How does a small helical protein hold on to a surface where oily and polar chemistry are mixed? This site on a DUF3219 family protein from Bacillaceae spans helix, strand and loop, and is rich in tyrosines, whose rings invite packing while their hydroxyls seek hydrogen bonds. All the complexes here were modeled, so every binding outcome is a prediction rather than a measurement.

Target: MKIRINGHVFEGKKVEILEADDKKQVAFSFDVTSETYHDVTALLYKNDFQVDIPDASLSFQATILAYSTSTTNLYEKGNTSEFYVKLGEK

Starting 90-residue minibinder: SVEDLKKELRKLVIEKVKKLGDLDEAIEEVVRLVRRIKSLYSSPEDARESVKNVFDAAFEELKKSGVFEDPKYADFFFSIEGAVLQVLLQ

Computed backbone of the complex, before any changes:
Amino acid sequence: MKIRINGHVFEGKKVEILEADDKKQVAFSFDVTSETYHDVTALLYKNDFQVDIPDASLSFQATILAYSTSTTNLYEKGNTSEFYVKLGEK
Amino acid sequence: SVEDLKKELRKLVIEKVKKLGDLDEAIEEVVRLVRRIKSLYSSPEDARESVKNVFDAAFEELKKSGVFEDPKYADFFFSIEGAVLQVLLQ
Repeated sequence: MKIRINGHVFEGKKVEILEADDKKQVAFSFDVTSETYHDVTALLYKNDFQVDIPDASLSFQATILAYSTSTTNLYEKGNTSEFYVKLGEK
Repeated sequence: SVEDLKKELRKLVIEKVKKLGDLDEAIEEVVRLVRRIKSLYSSPEDARESVKNVFDAAFEELKKSGVFEDPKYADFFFSIEGAVLQVLLQ
């Protein structure tokens, strides 16, 4: 499922879309490589996102509610690390 | 001063990554300094941008040194930055 965050497109895995108190939440995982890792963390520093999920017809502004990354290493080329992020509507 | 603390943070991150020592110890020392820098900003966004600029500079210096050709060093750097990002998002 494609998830756009500030114009950057991610291929979300295990996408969970929730609603609490009329506010949207989306949680998902996506893969990064050692070549893309820094660009992804640079994006997350913003903590102010326009989230678009075309397949679910969702568009909302969000902040990070939860974030984690796999500690599994990137020590071999071609390996990916998995980011988990949960975004909550402002 | 904020500028002095930022210079100290850049040097500390580079030193810890090049040493490739105890990750938990490195995170503790880096996070302690990041919390000091964060306390000097009233805006969480400005604190995040300030720390991001330090990590960007450290990343480029480490990349130019060639140390990231061994992926263990890149994993060490990103583990530290991941912990720092969690502090900045609190």

The binder met the site with its third and fourth helices. Each mutant was compared with the working design, the best up to that point.

The first mutant, Q86K, replaced a helix 4 glutamine lying against target Y67. It was predicted to be neutral and was not kept. Lysine rested on the same ring, suggesting that either long side chain could serve.

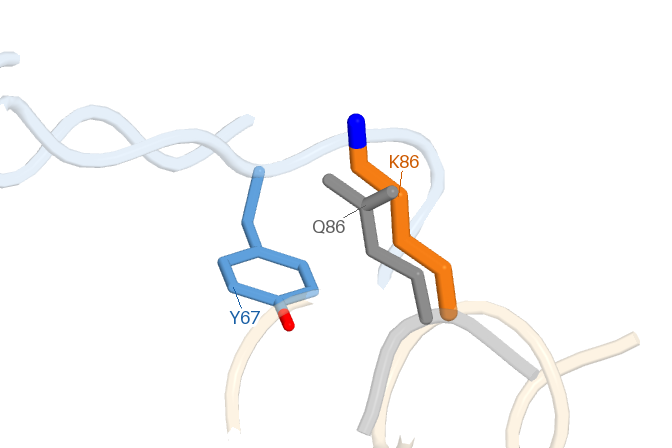
Q86K beside target Y67, with the old side chain in gray, the new one in orange and target residues in blue. In every panel, a dashed line is a polar contact in that particular model; the discussion ignores those that don't recur across predictions.

F78N removed a helix 4 ring that packed against target Y37 and H38. The predicted gain was large, and this became the working design. Asparagine still touched Y37 and hydrogen-bonded to the backbone of target S34. Nearby, binder D75 bonded to S34, while binder F77 and E81 engaged H38. A small amide probably suited this polar patch and let its neighbors settle in.

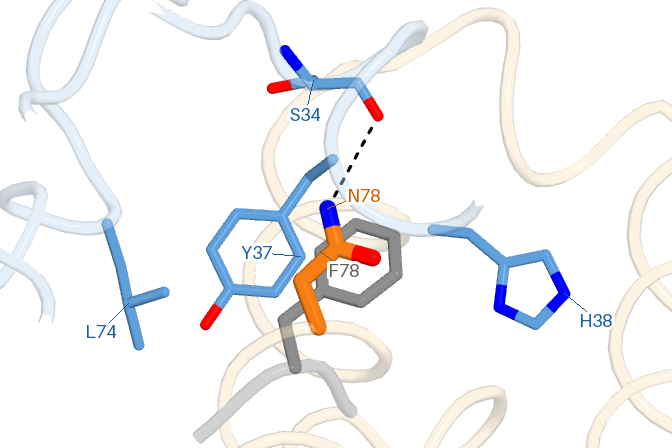
F78N with target S34, Y37, H38 and L74.

R48L/D56K/D75T changed residues that hydrogen-bonded to the target's Y45 backbone, H38 and S34, respectively. This mutant was expected to be a much weaker binder and was dropped. It had no reliable modeled placement. Disturbing those polar anchors together may have been too much, but no single replacement can be blamed.

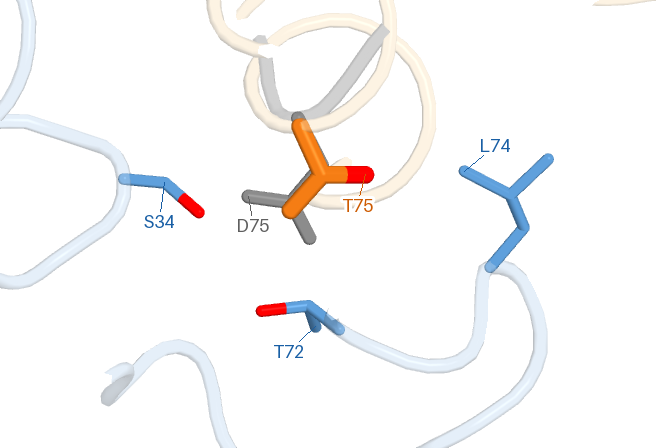
D75T laid onto the earlier design's pose, near target S34, T72 and L74.

K11D reversed a charge on helix 1, at a position with no consistent target contact. It was predicted to be tolerated, without benefit, and was left behind. The aspartate also stayed clear of the interface.

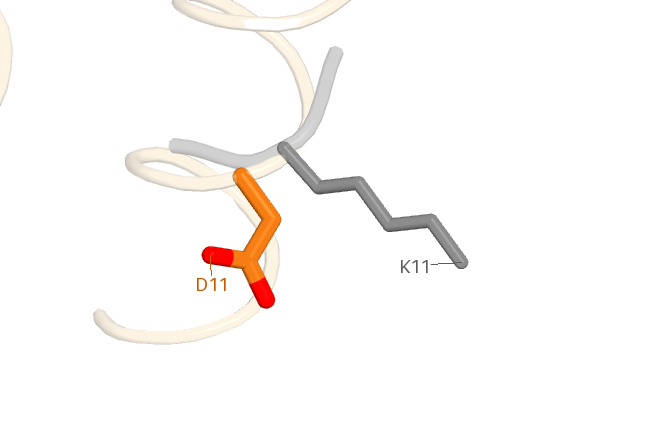
K11D, with no target residue close enough to draw.

E81Q neutralized a helix 4 glutamate that bonded to target H38 and Y45 and packed against T41 and Y45. It was predicted to be highly damaging, so glutamate stayed. Glutamine kept the H38 bond but bonded to Y45 through its backbone instead, and binder Q86 lost a backbone bond to target Y67. Since the shapes are so alike, the negative charge probably mattered.

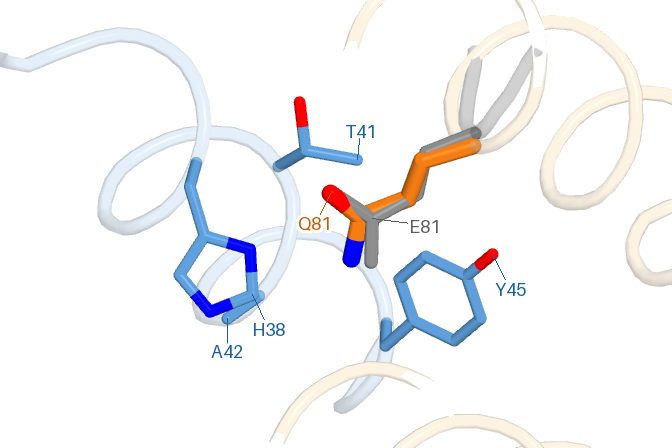
E81Q among target H38, T41, A42 and Y45.

N78V put a branched hydrocarbon in place of the asparagine that touched target Y37 and bonded to the S34 backbone. The result was a predicted loss, and asparagine was retained. Valine packed against target Y37, L74 and Y75, but the links to S34 and H38 that had arrived with asparagine disappeared. Like phenylalanine, it apparently could not support that polar network.

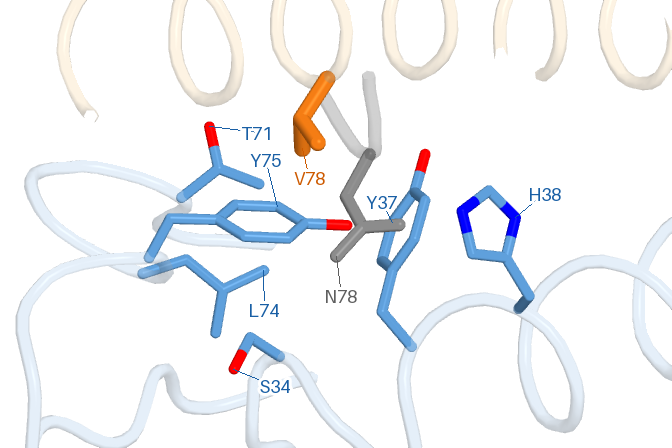
N78V with target S34, Y37, H38, L74 and Y75.

On helix 3, D56N altered a hydrogen-bonding partner of target H38. It was predicted to be neutral and was not adopted. Asparagine preserved the bond, so charge seemed dispensable here.

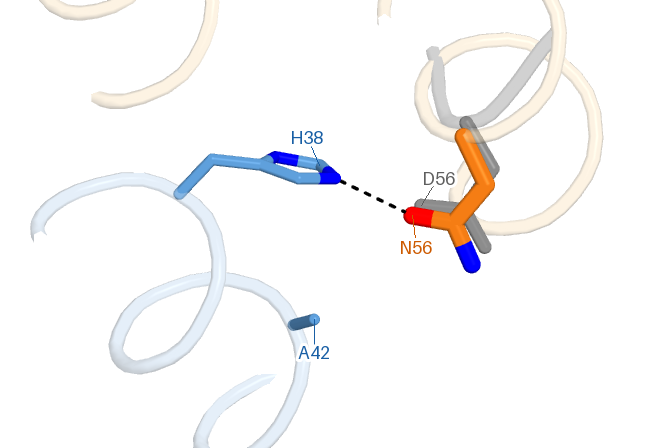
D56N near target H38 and A42.

L85S shrank a helix 4 leucine nestled among target T41, L44, Y45 and Y67. Predicted to be beneficial, it entered the working design. Serine hydrogen-bonded to Y67, and binder L89 picked up packing against L44 and Y45, although binder E81 lost hold of Y45. The new bond and repacking may have compensated for the smaller side chain in this setting.

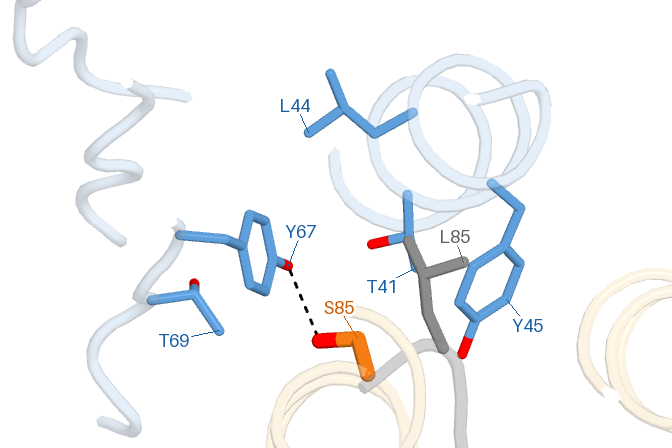
L85S with target T41, L44, Y45, Y67 and T69.

Q86K was then made on this background, where the glutamine touched target Y67, S68 and T69 and bonded to the T69 backbone. A large loss was predicted, and the mutant was set aside. The model found no convincing pose. The contrast with the earlier Q86K suggests a dependence on surrounding residues, though the contacts do not establish why.

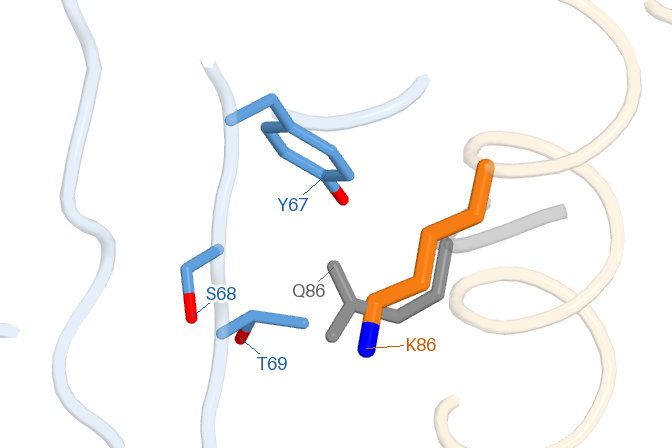
Q86K beside target Y67, S68 and T69.

K52L/E81D combined a replacement on helix 3, where lysine lay against target A42 and Y45, with a shortening of the acid that contacted target H38 and T41. The pair was expected to give a stronger binder, and both were carried forward. Leucine covered the same residues without a charge, while aspartate kept the H38 bond and added one to T41. Either or both could have been responsible.

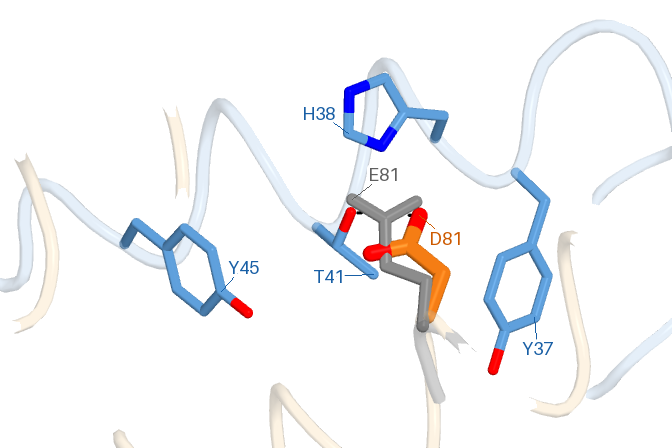
E81D with target Y37, H38, T41 and Y45.

L88A trimmed a helix 4 leucine resting on target Y45. It was predicted to be strongly deleterious, and leucine remained. Alanine still reached Y45, but binder S85 lost its backbone bond to that tyrosine and binder Q86 let go of the target's T69 backbone. With only serine at 85, this region may have had little bulk to spare.

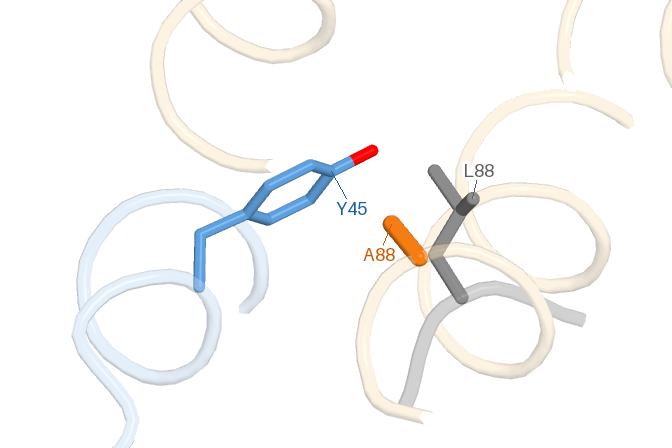
L88A against target Y45.

A74L enlarged a helix 4 alanine that only grazed target S34. This was predicted to be advantageous and was kept. Leucine packed against target S34 and E35, probably covering surface that a methyl group could not reach.

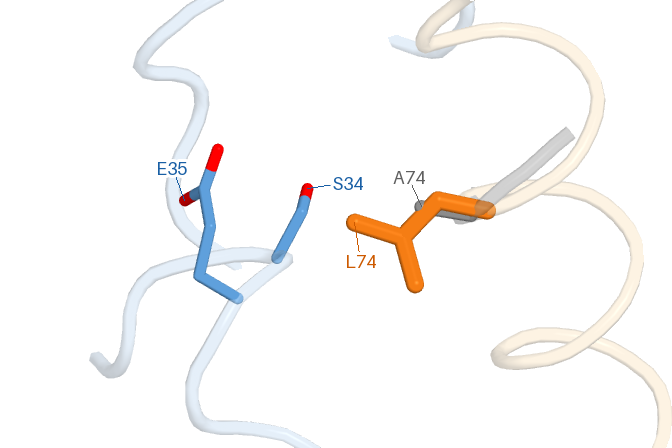
A74L beside target S34 and E35.

Q86K returned, with the glutamine now touching target Y67 and T69 and again bonding to the T69 backbone. It was predicted to be neutral, so glutamine stayed. Lysine kept the packing without the bond, which means that losing this bond alone hardly explains the earlier large predicted loss.

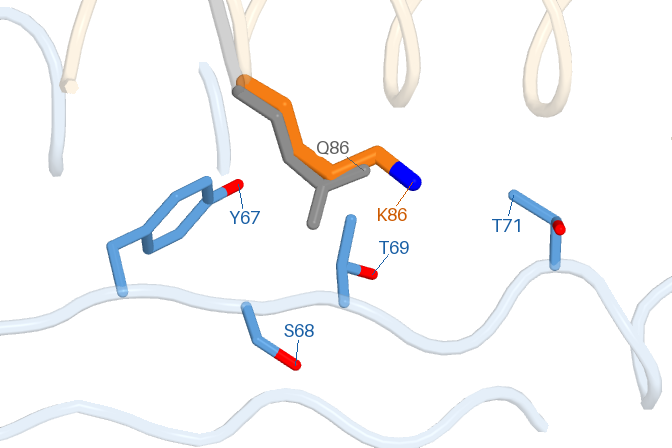
Q86K with target Y67, S68, T69 and T71.

D75I replaced a helix 4 aspartate that touched target L74 and bonded to target S34 and the Y75 backbone. The mutant was expected to be a weaker binder and was discarded. It adopted a different pose, with isoleucine against target Y45, I64 and Y67. The aspartate's bonds had probably helped to set the helix's position.

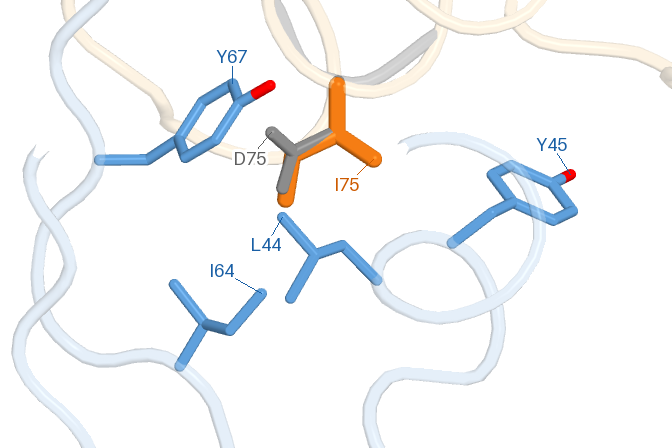
D75I near target L44, Y45, I64 and Y67, with the old binder laid onto the new pose.

S79E/S85L/L88A ran along helix 4. Binder S79 had bonded to target T71, S85 had contacted target T41, Y45 and Y67, and L88 had rested on Y45. The combination brought a predicted gain and became the working design. Glutamate kept the T71 bond and reached target L74, the restored leucine regained target L44, and binder V51 joined the packing on Y45. Leucine at 85 may have supplied the bulk that made alanine at 88 acceptable, although the individual contributions cannot be separated.

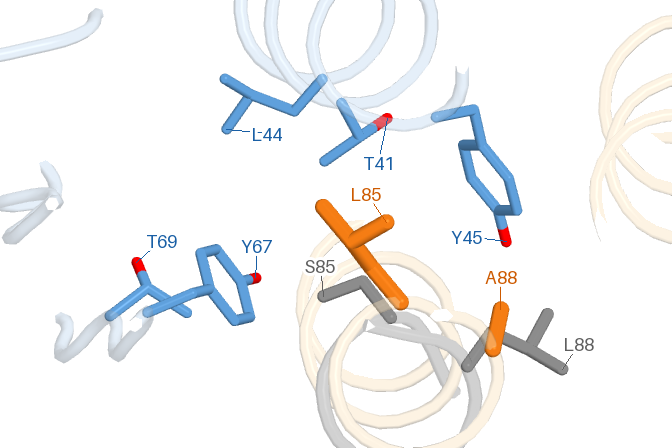
S85L and L88A with target T41, L44, Y45, Y67 and T69.

L89W placed a large ring near the end of helix 4, where leucine touched target N47, I64 and Y67. It was predicted to be severely damaging and was not retained. Tryptophan bonded to the target's L44 backbone and pressed against Y45, but binder R48 lost both its bond and its packing at Y45, and binder K72 left target Y75. The ring probably crowded out more useful interactions.

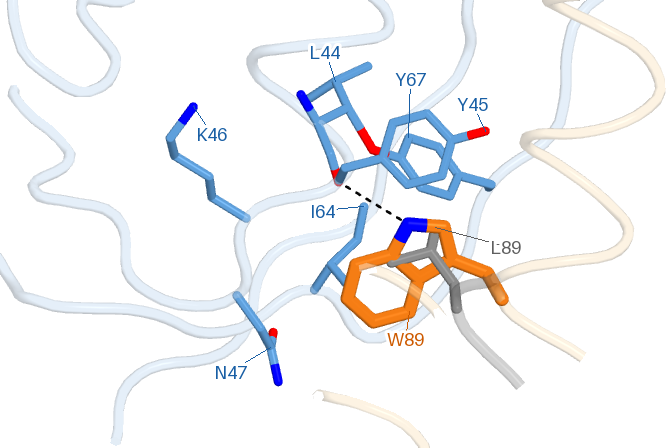
L89W among target L44, Y45, K46, N47, I64 and Y67.

L52Y/L74F/E79L put aromatics in place of the binder leucines facing target A42 and Y45 and target S34 and E35, and removed the glutamate bonded to target T71. It was predicted to be deleterious, leaving the working design unchanged. The rings found no new partners, the T71 bond vanished, and binder F76 and D81 lost packing on target Y75 and H38, respectively. Extra bulk, the missing bond or both may have been the cause.

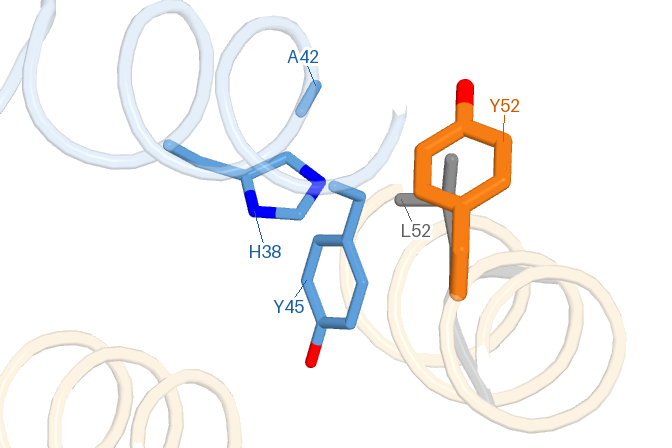
L52Y with target H38, A42 and Y45.

The best design overall was therefore K52L/A74L/F78N/S79E/E81D/L88A, with position 85 back at its original leucine. It had a confidently modeled interface and was expected to be a much stronger binder than the start.

Final design: SVEDLKKELRKLVIEKVKKLGDLDEAIEEVVRLVRRIKSLYSSPEDARESVLNVFDAAFEELKKSGVFEDPKYLDFFNEIDGAVLQVALQ

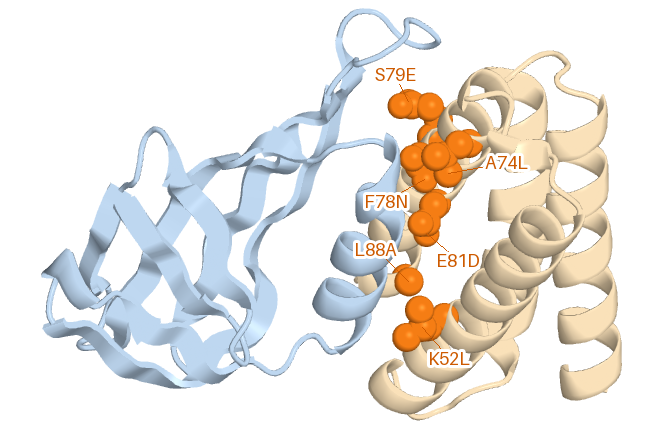
The final complex, with the target in pale blue, the binder in pale orange and side chains that differ from the start as orange spheres.

For this target, the predictions favor a polar network beside a closely fitted nonpolar patch. On the polar side, they favor binder D75 and N78 at target S34, an acid at binder 81 for target H38 and T41, and aspartate or asparagine at binder 56 for H38. Serine or glutamate at binder 79 can bond to target T71, and leucine at binder 74 covers target S34 and E35.

Around target Y45 and Y67, the favored arrangement has binder R48 bonding to the Y45 backbone and leucines at binder 52, 85 and 89, with 85 and 88 best chosen together. The predictions argue against hydrophobic residues at binder 75 or 78, a neutral amide at 81, tryptophan at 89, and small side chains at both 85 and 88. Lysine at 86 never offered a predicted advantage over glutamine.